Antibody Fv against the BLUF domain protein of Methylophaga: interface notes

The target is the BLUF domain protein from Methylophaga, a member of a family of flavin-binding blue-light sensors. The binder is an antibody Fv with a heavy chain (HC) and a light chain (LC), each numbered sequentially from its first residue. Everything here, structures and outcomes alike, is computed by a model that judges the interface; nothing has been measured.

Target sequence: MYSITYVSKATEDYSQAQLLALLEVCHRNNLRDKLTGQLLYKDREFMQVLEGDEMVLKRVFEKICRDKRHKNILILDEGFIQQREFDDWSMGFNNLDEELQHHIPGYSDILNYPLTGHEFQAQPSLAQKLLLSFKSPPPV

Starting design, HC then LC: VH: EVKLVESGGDLVKPGGSLKLSCAASGFTFSSFRMSWVRQTPDKRLEWVATIFARSGSTYYPDSVKGRFTISRDNAKNTLYLQIDSLKSEDTAIYFCARLLYYGDSAYWGQGTSVTVSS VL: DIVMTQSPATLSVTPGDRVSLSCRASQTIDTQLHWYQQKSHESPRLLIKFADTLISGIPSRFSGSGSGSDFTLSINSVEPEDVGVYYCQNSRGHPYTFGGGTKLEIK

Structure prediction before any mutation:
């Protein structure tokens, strides 16, 4: 099992409709490719943890690197892991209408709550800790 | 405040070995990838090793692969570089670095000097 | 390996001059280019990340530009404390590579 964790800068301030379109495409493609993890979008920034087969994940990451919707990709962690830490792939972003949240496969409401660690578990994994750092970046 | 302090640099003969240490403080060491970068006497900078936090995967340039080993002890907040089969071209100041991270700058120690001389 | 080529090797200027330092990558690195300053007897200090983003606490007289393979660091009014060596660094995957440096000195 292989994993890549990265952050990047969005090339524009994406609307809710654009984020929903991205979610739909990514959810379908990642299900087909057997990739699990989580993508977060906040304040024109992306962070993602991806898990899956090494060759498949590296091929998909090459496409991610060429994607014009973001730039300044920074790999925070990469390499082999013992097992998947996410059951499926999901995407989190703020300000989705509450009635839609229950109807959108792959949507995560993780960014709608304060940083407590309870969103994942009482003892989050290192991947979950990296995702939580996205909600509250370290002081400059 | 982020602080990185290297130690273990010395004068060694070609073919010898040395282990460098870097004491880290002011951040959650176990959550960050860490690197070693060296500066040769001609002032050129060369990245020589990286270790990731979650995977523990290590990366090296071809110039040192097979001779250098980066490791970490998260309980001691310490980064290591084992340098074996030393060559005269390994003469440099060795910096411990937390290179560019999300939403932050890059941080370098003051360096430790390694001299390889017959 | 991606080779980073800096020019000029040495730049001698008068305080107040506007200067430009060049960095060229042997292949495209998009915006994966960072600029460091190293003063005498000090560690390198990051000035600019991702070609054009100024690091907090760095004076606004510094700026960066470029993408792909050609990059420029500009100082719009050189001050005496700007003396040192300037390095560009590629971060497009491993290995990370540095340019050979540009030495900035005051006449």
């Amino acid at each position: 099992m292989y994993s890549i964790t990265y952050v990047s800068k969005a090339t524009e301030d994406y609307s809710q409709a654009q984020l929903l379109a991205l979610l739909e495409v990514c959810h379908r493609n990642n299900l087909r490719d057997k990739l699990t993890g989580q993508l977060l979008y906040k304040d024109r920034e992306f962070m993602q943890v991806l898990e899956g087969d090494e060759m498949v994940l590296k091929r998909v990451f090459e496409k991610i690197c060429r994607d014009k919707r973001h730039k300044n990709i920074l790999i925070l962690d990469e390499g082999f892991i013992q097992q998947r830490e996410f059951d499926d792939w999901s995407m989190g972003f703020n300000n989705l209408d509450e009635e839609l949240q229950h109807h959108i496969p792959g949507y995560s409401d993780i960014l709608n709550y304060p940083l407590t660690g309870h969103e994942f578990q009482a003892q989050p994994s290192l991947a979950q800790k990296l995702l939580l750092s996205f909600k509250s970046p370290p002081p400059v | 405040e982020v602080k990185l302090v290297e130690s273990g640099g010395d004068l060694v003969k070609p073919g010898g070995s040395l282990k460098l240490s870097c004491a880290a403080s002011g951040f959650t060491f176990s959550s960050f990838r860490m690197s070693w970068v060296r500066q040769t006497p001609d002032k050129r900078l060369e990245w020589v090793a990286t270790i990731f936090a979650r995977s523990g995967s290590t990366y090296y340039p071809d110039s040192v692969k097979g001779r250098f080993t980066i490791s970490r002890d998260n309980a001691k907040n310490t980064l290591y570089l084992q340098i074996d089969s030393l060559k005269s071209e390994d003469t440099a100041i060795y910096f411990c670095a937390r290179l560019l991270y999300y939403g932050d700058s890059a941080y370098w120690g003051q360096g430790t000097s390694v001299t390889v001389s017959s | 390996d991606i080779v980073m080529t800096q020019s000029p090797a040495t730049l001698s200027v008068t305080p107040g001059d506007r200067v430009s330092l060049s960095c060229r990558a042997s292949q495209t690195i998009d915006t994966q280019l960072h600029w460091y300053q190293q003063k005498s007897h000090e560690s390198p200090r990051l000035l600019i990340k991702f070609a054009d983003t100024l690091i907090s606490g760095i004076p606004s007289r510094f700026s960066g530009s470029g993408s792909g393979s050609d990059f420029t660091l500009s100082i719009n009014s050189v001050e005496p404390e700007d003396v040192g060596v300037y390095y560009c660094q590629n971060s497009r995957g491993h290995p990370y590579t540095f340019g050979g440096g540009t030495k900035l000195e005051i006449k």

The starting design sits across the target strand from Leu74 to Phe80 and the helical stretch from Leu126 to Phe134. HC CDR2 does much of the work: Phe52 packs on target Ile75, Leu76 and Asp77, Ser55 hydrogen-bonds to Asp77 and Glu78, and Arg54 forms salt bridges with Glu51 and Glu85. In HC CDR3, Tyr101 lies on Leu76, while Tyr102 packs on Val7, Glu45 and Phe134 and hydrogen-bonds to Glu45. HC Arg33 reaches the backbone of Ile75. The LC covers the neighbouring loop, with Thr31 and Phe50 at Asn72 and Gln32 at the backbone of Ile73. This design is the first parent sequence.

The first variant puts glutamine in place of LC Phe50, in CDR2. Its predicted affinity stands far below that of the parent sequence. Phe50 packs on target Asn72; with Gln50 the model settles on no reliable placement. A likely reason is the loss of a broad aromatic face, which glutamine's polar chain does not replace.

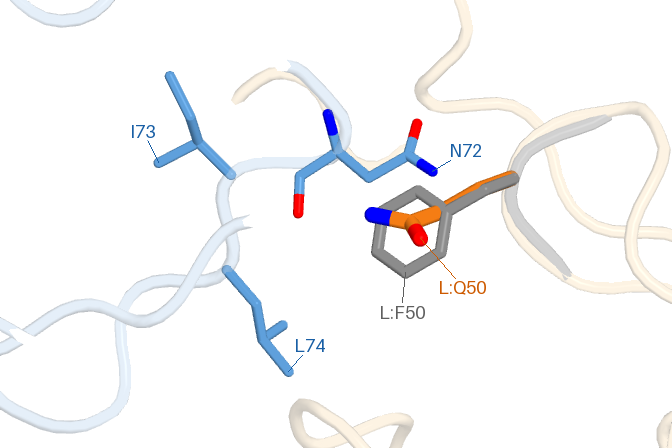
Glutamine (orange) in place of LC Phe50 (gray), laid onto the earlier design's pose, with target Asn72, Ile73 and Leu74 in blue. These views use one predicted model apiece and draw its polar contacts as dashes; only those that persist from model to model count as bonds in the text.

The next variant has two HC swaps: leucine in place of Phe52 and phenylalanine in place of Tyr102. All told, it is predicted to bind the target much more weakly. The parent's Phe52 packs on Ile75, Leu76 and Asp77, and Tyr102 both packs and hydrogen-bonds to Glu45. Neither new residue gets a trustworthy position. Phenylalanine has no hydroxyl, so the bond to Glu45 cannot form, which may contribute; the pair leaves the blame unassigned.

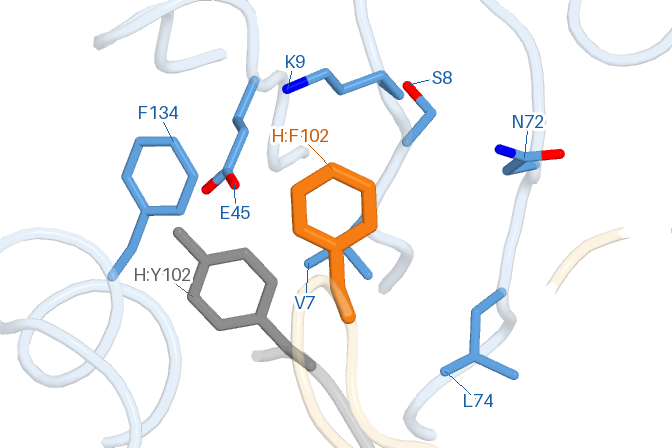
Phenylalanine in place of HC Tyr102, with target Val7, Glu45, Leu74 and Phe134 among the residues drawn.

Another HC pair follows: glycine in place of Phe52 and lysine in place of Ser55. For this variant, predicted affinity falls far below the parent sequence. Glycine has no side chain to cover Ile75 and Leu76, a probable part of the loss. Lysine's charge should suit nearby Asp77 and Glu78, yet it brings no visible rescue, and the model offers no dependable contacts for either residue.

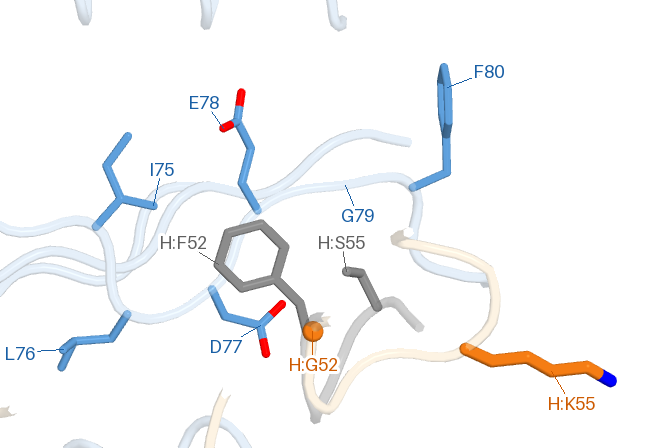
Glycine in place of HC Phe52 and lysine in place of HC Ser55, laid onto the earlier design's pose, with target Ile75 to Phe80.

Next comes arginine in place of HC Tyr101, in CDR3. The predicted strength of binding shrinks. Arg101 still packs on target Leu76 and adds a hydrogen bond to Ser133, while LC Gln32 gains packing on Asn72. The contacts therefore don't account for the loss; one possibility is that a charged chain is a poorer match than an aromatic ring for greasy Leu76.

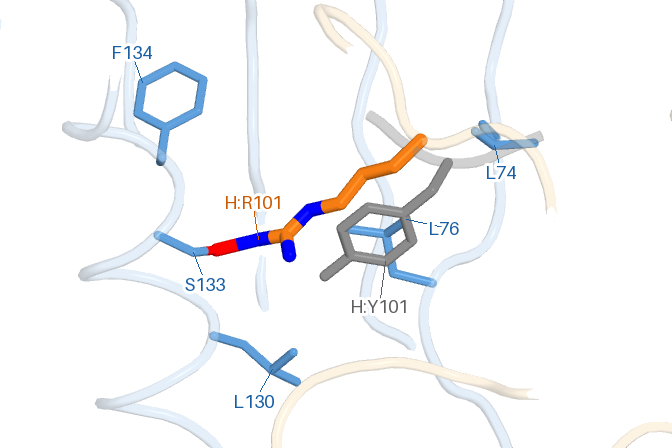
Arginine in place of HC Tyr101, with target Leu74, Leu76, Leu130, Ser133 and Phe134.

On the LC, tyrosine replaces Phe50. The modelled interface is likely worse than that of the parent sequence, though without the large drop seen with glutamine. Tyr50 packs on Asn72 just as Phe50 does, and Gln32 joins it there. The listed contacts show no cause. The added hydroxyl is the only chemical difference, so it may be unwelcome here.

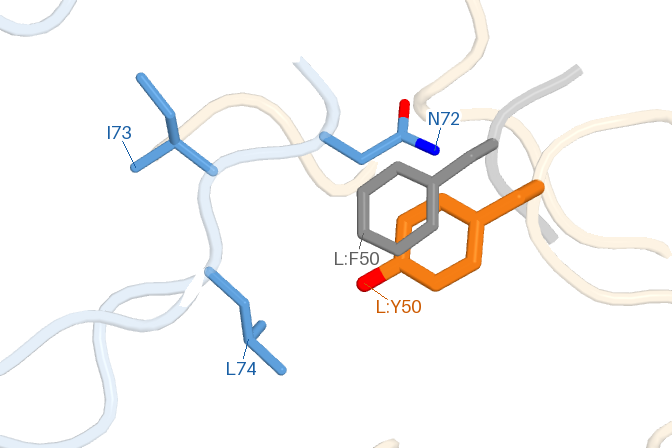
Tyrosine in place of LC Phe50, with target Asn72, Ile73 and Leu74.

Back on the HC, leucine replaces Ser30 in CDR1 and aspartate replaces Ser55 in CDR2. Predicted affinity after these swaps stands far below that of the parent sequence. Ser30 only grazes target Leu126, whereas Ser55 is well bonded to Asp77 and Glu78. Neither replacement is placed with confidence. An acid at 55 would face two target acids, so charge repulsion is a plausible cause, though Leu30 is not cleared.

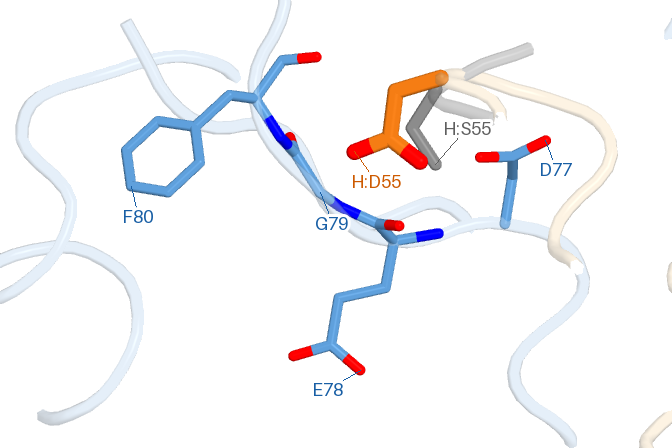
Aspartate in place of HC Ser55, laid onto the earlier design's pose, with target Asp77, Glu78, Gly79 and Phe80.

The following variant carries tyrosine in place of HC Arg33 and glycine in place of HC Arg54. All told, it is predicted to bind the target more strongly, and both swaps are carried forward. Tyr33 trades Arg33's bond to the Ile75 backbone for packing on Leu76. Gly54 keeps its backbone bond to Asp77 but gives up the salt bridges to Glu51 and Glu85 and much packing. Tyr102 now reaches Met47. An aromatic ring suits Leu76, which may help, but the contact list alone would not foretell a gain, and the two swaps are not separated.

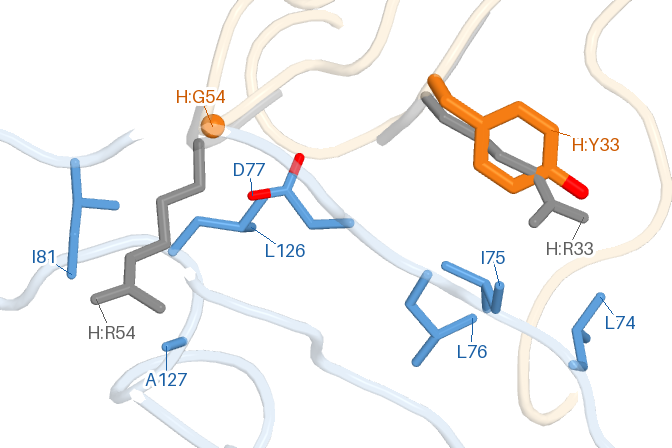
Tyrosine in place of HC Arg33 and glycine in place of HC Arg54, with target Ile75, Leu76, Asp77, Ile81 and Leu126 among the residues drawn.

From this new parent, one variant returns arginine to HC 33, in place of Tyr33, and puts leucine in place of HC Tyr101. For it, predicted affinity falls relative to the parent sequence. Arg33 recovers its bond to the Ile75 backbone, but Tyr101's packing on Leu76 and Leu130 dwindles to slight contact by Leu101. Small gains at HC Ala53 and in the LC do not compensate. Losing two aromatic rings beside Leu76 is a reasonable explanation, with the shares unknown.

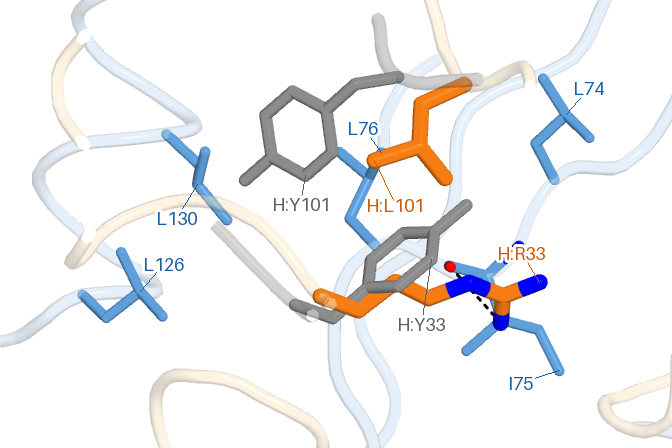
Arginine in place of HC Tyr33 and leucine in place of HC Tyr101, with target Leu74, Ile75, Leu76, Leu126 and Leu130.

A single swap comes next: threonine in place of HC Ser55. The predicted strength of binding grows, and Thr55 joins the parent sequence. It keeps the backbone bond to Asp77, the side-chain bond to the Glu78 backbone and the packing on Gly79, then adds a hydrogen bond to Asp77 and packing on Glu78. Threonine retains serine's hydroxyl and brings an extra methyl, which probably supplies the added packing.

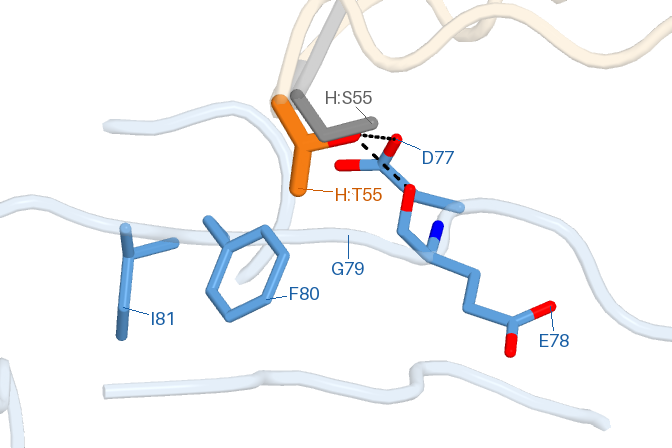
Threonine in place of HC Ser55, with target Asp77, Glu78, Gly79, Phe80 and Ile81.

Two neighbours in HC CDR2 then change together: proline in place of Ala53 and asparagine in place of Thr55. The modelled interface is likely far worse than that of the parent sequence. Ala53 has only slight contact with Asp77 and Leu126, while Thr55 is richly bonded. Neither new residue is positioned reliably. Proline's rigidity may disturb the loop, but asparagine also removes threonine's methyl and hydroxyl, so the cause stays open.

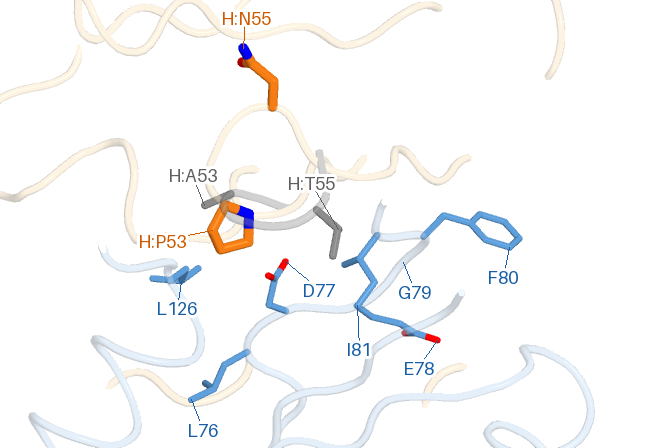
Proline in place of HC Ala53 and asparagine in place of HC Thr55, laid onto the earlier design's pose, with target Leu76 to Ile81 and Leu126.

The pairing of leucine for HC Phe52 and phenylalanine for HC Tyr102 returns, now on the improved parent. Predicted affinity again stands far below that of the parent sequence. This time the contacts are readable: Leu52 keeps Asp77 and Glu78 but loses Ile75 and Leu76, and Phe102 keeps its packing on Val7, Met47, Leu76 and Pro138 but loses the bond to Glu45. HC Tyr59 also drops its bond to Tyr2. The missing Tyr102 hydroxyl is a likely contributor.

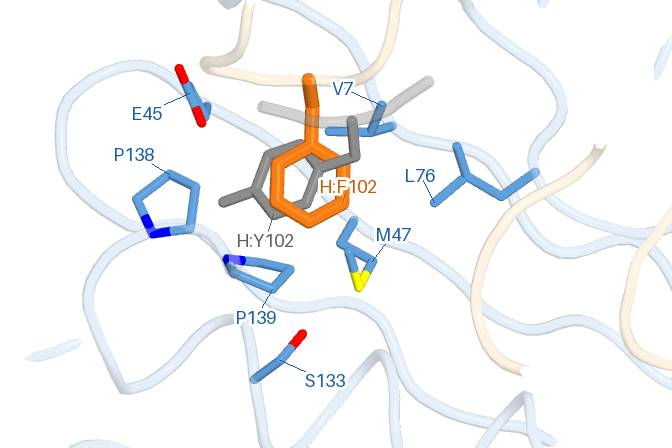
Phenylalanine in place of HC Tyr102, with target Val7, Glu45, Met47, Leu76 and Pro138 among the residues drawn.

Leucine in place of HC Phe52 also appears with serine in place of HC Thr55. All told, this variant is predicted to bind the target much more weakly. Neither residue has a credible placement. Serine lacks threonine's methyl, yet it served in the earlier parent, so its return alone seems an insufficient reason; the contacts leave the size of the drop unexplained.

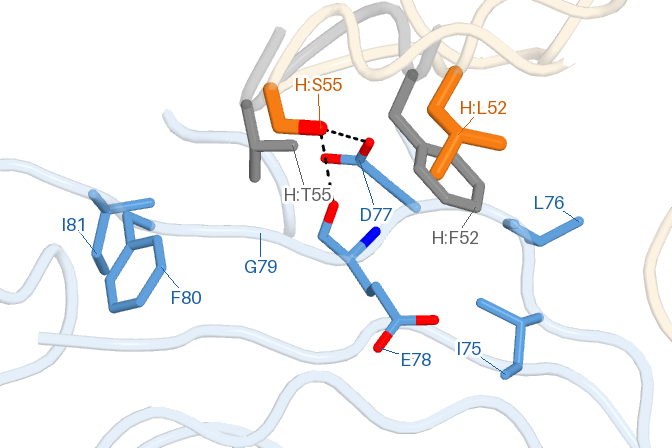
Leucine in place of HC Phe52 and serine in place of HC Thr55, with target Ile75 to Ile81.

One swap on each chain follows: leucine in place of HC Tyr33 and isoleucine in place of LC Thr31. For this variant, predicted affinity falls far below the parent sequence. Tyr33 packs on Leu76 and Thr31 hydrogen-bonds to Asn72; neither replacement is confidently placed. Isoleucine's side chain cannot hydrogen-bond to Asn72, a likely cost, although the loss of Tyr33's ring may matter as much.

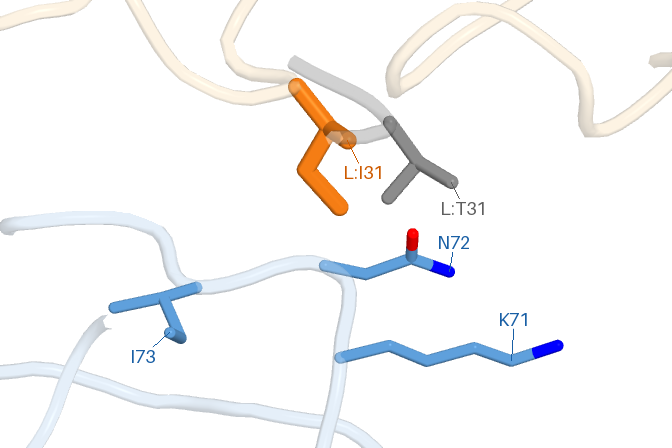
Isoleucine in place of LC Thr31, with target Lys71, Asn72 and Ile73.

Two HC residues at the edge of the contact change next: aspartate in place of Ser31 and arginine in place of Gly103. The predicted strength of binding grows, and both swaps enter the parent sequence. Ser31 and Gly103 had only slight contact, with Leu126 and Pro138. Asp31 now packs on Leu126 and pairs with Lys129, while Arg103 pairs with Glu45, bonds to the backbones of Ser133 and Ser136, and packs on Pro138 and Pro139. Opposite charges probably explain much of the gain, but the two shares cannot be told apart.

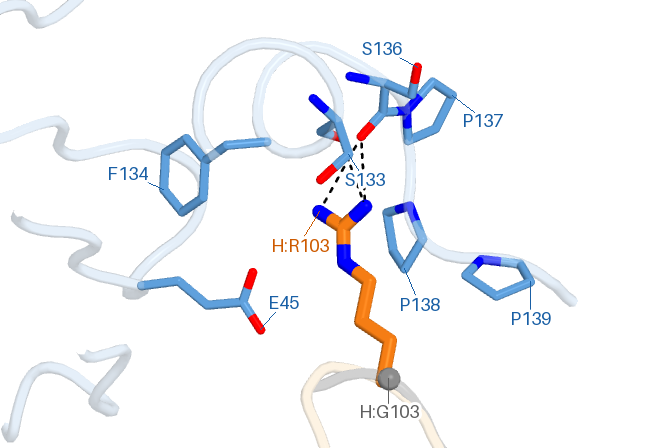
Arginine in place of HC Gly103, with target Glu45, Ser133, Ser136, Pro138 and Pro139 among the residues drawn.

Finally, leucine in place of HC Phe52 is tried alone. The modelled interface is likely equal to that of the parent sequence, which stays as it is. Leu52 again loses Ile75 and Leu76 while keeping Asp77 and Glu78, and Tyr59 loses its bond to Tyr2. HC Ser57 gains a bond to the Glu78 backbone and Thr55 packs on Asp77, which may offset the loss.

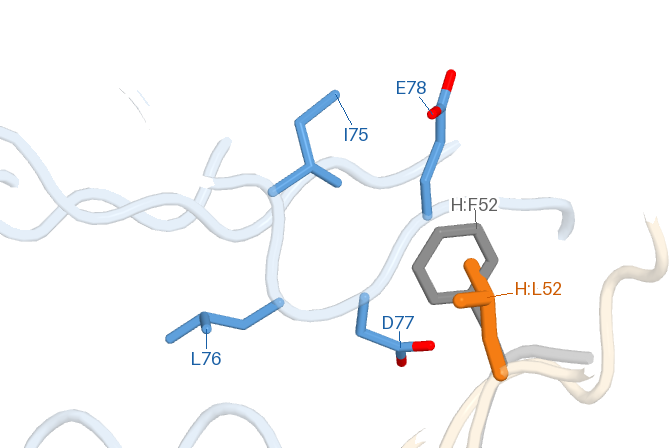
Leucine in place of HC Phe52, with target Ile75, Leu76, Asp77 and Glu78.

The best design overall is thus the parent with Asp31, Tyr33, Gly54, Thr55 and Arg103 in the HC and the LC unchanged. It is predicted to bind far more strongly than the starting design.

Final design, HC then LC: VH: EVKLVESGGDLVKPGGSLKLSCAASGFTFSDFYMSWVRQTPDKRLEWVATIFAGTGSTYYPDSVKGRFTISRDNAKNTLYLQIDSLKSEDTAIYFCARLLYYRDSAYWGQGTSVTVSS VL: DIVMTQSPATLSVTPGDRVSLSCRASQTIDTQLHWYQQKSHESPRLLIKFADTLISGIPSRFSGSGSGSDFTLSINSVEPEDVGVYYCQNSRGHPYTFGGGTKLEIK

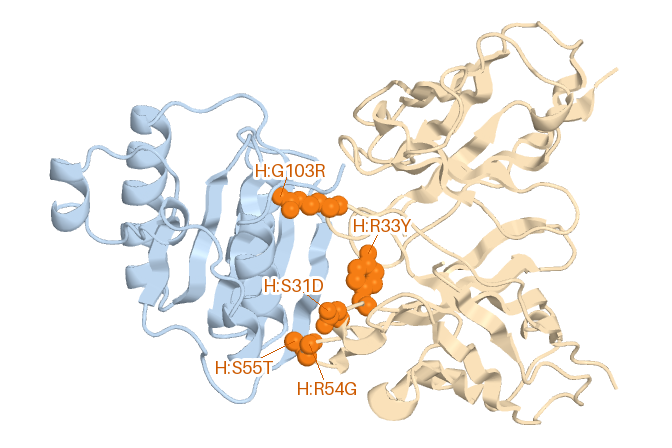
The whole final complex, target pale blue and binder pale orange, with the side chains that differ from the start as orange spheres.

The predictions favor a binder that lays aromatic side chains over the target's Leu76 and places small, hydrogen-bonding ones beside Asp77 and Glu78. HC 101 is best kept as tyrosine, since arginine alone weakens binding. Tyrosine also looks right at HC 33, though every test there came with a second swap. HC 55 wants threonine; serine is serviceable, while lysine, aspartate and asparagine all appear in poor pairs. HC 52 should be large and hydrophobic: leucine matches phenylalanine in the final setting, but glycine fared badly in company. HC 102 is safest as tyrosine, able to reach Glu45, although its removal was never tested alone. Glycine at HC 54 is acceptable despite the salt bridges it forfeits. At the rim, an acid at HC 31 facing Lys129 and a base at HC 103 facing Glu45 help as a pair. On the LC, Phe50 is worth leaving alone, as both glutamine and tyrosine do worse, and a hydrogen-bonding residue at LC 31 seems prudent beside Asn72.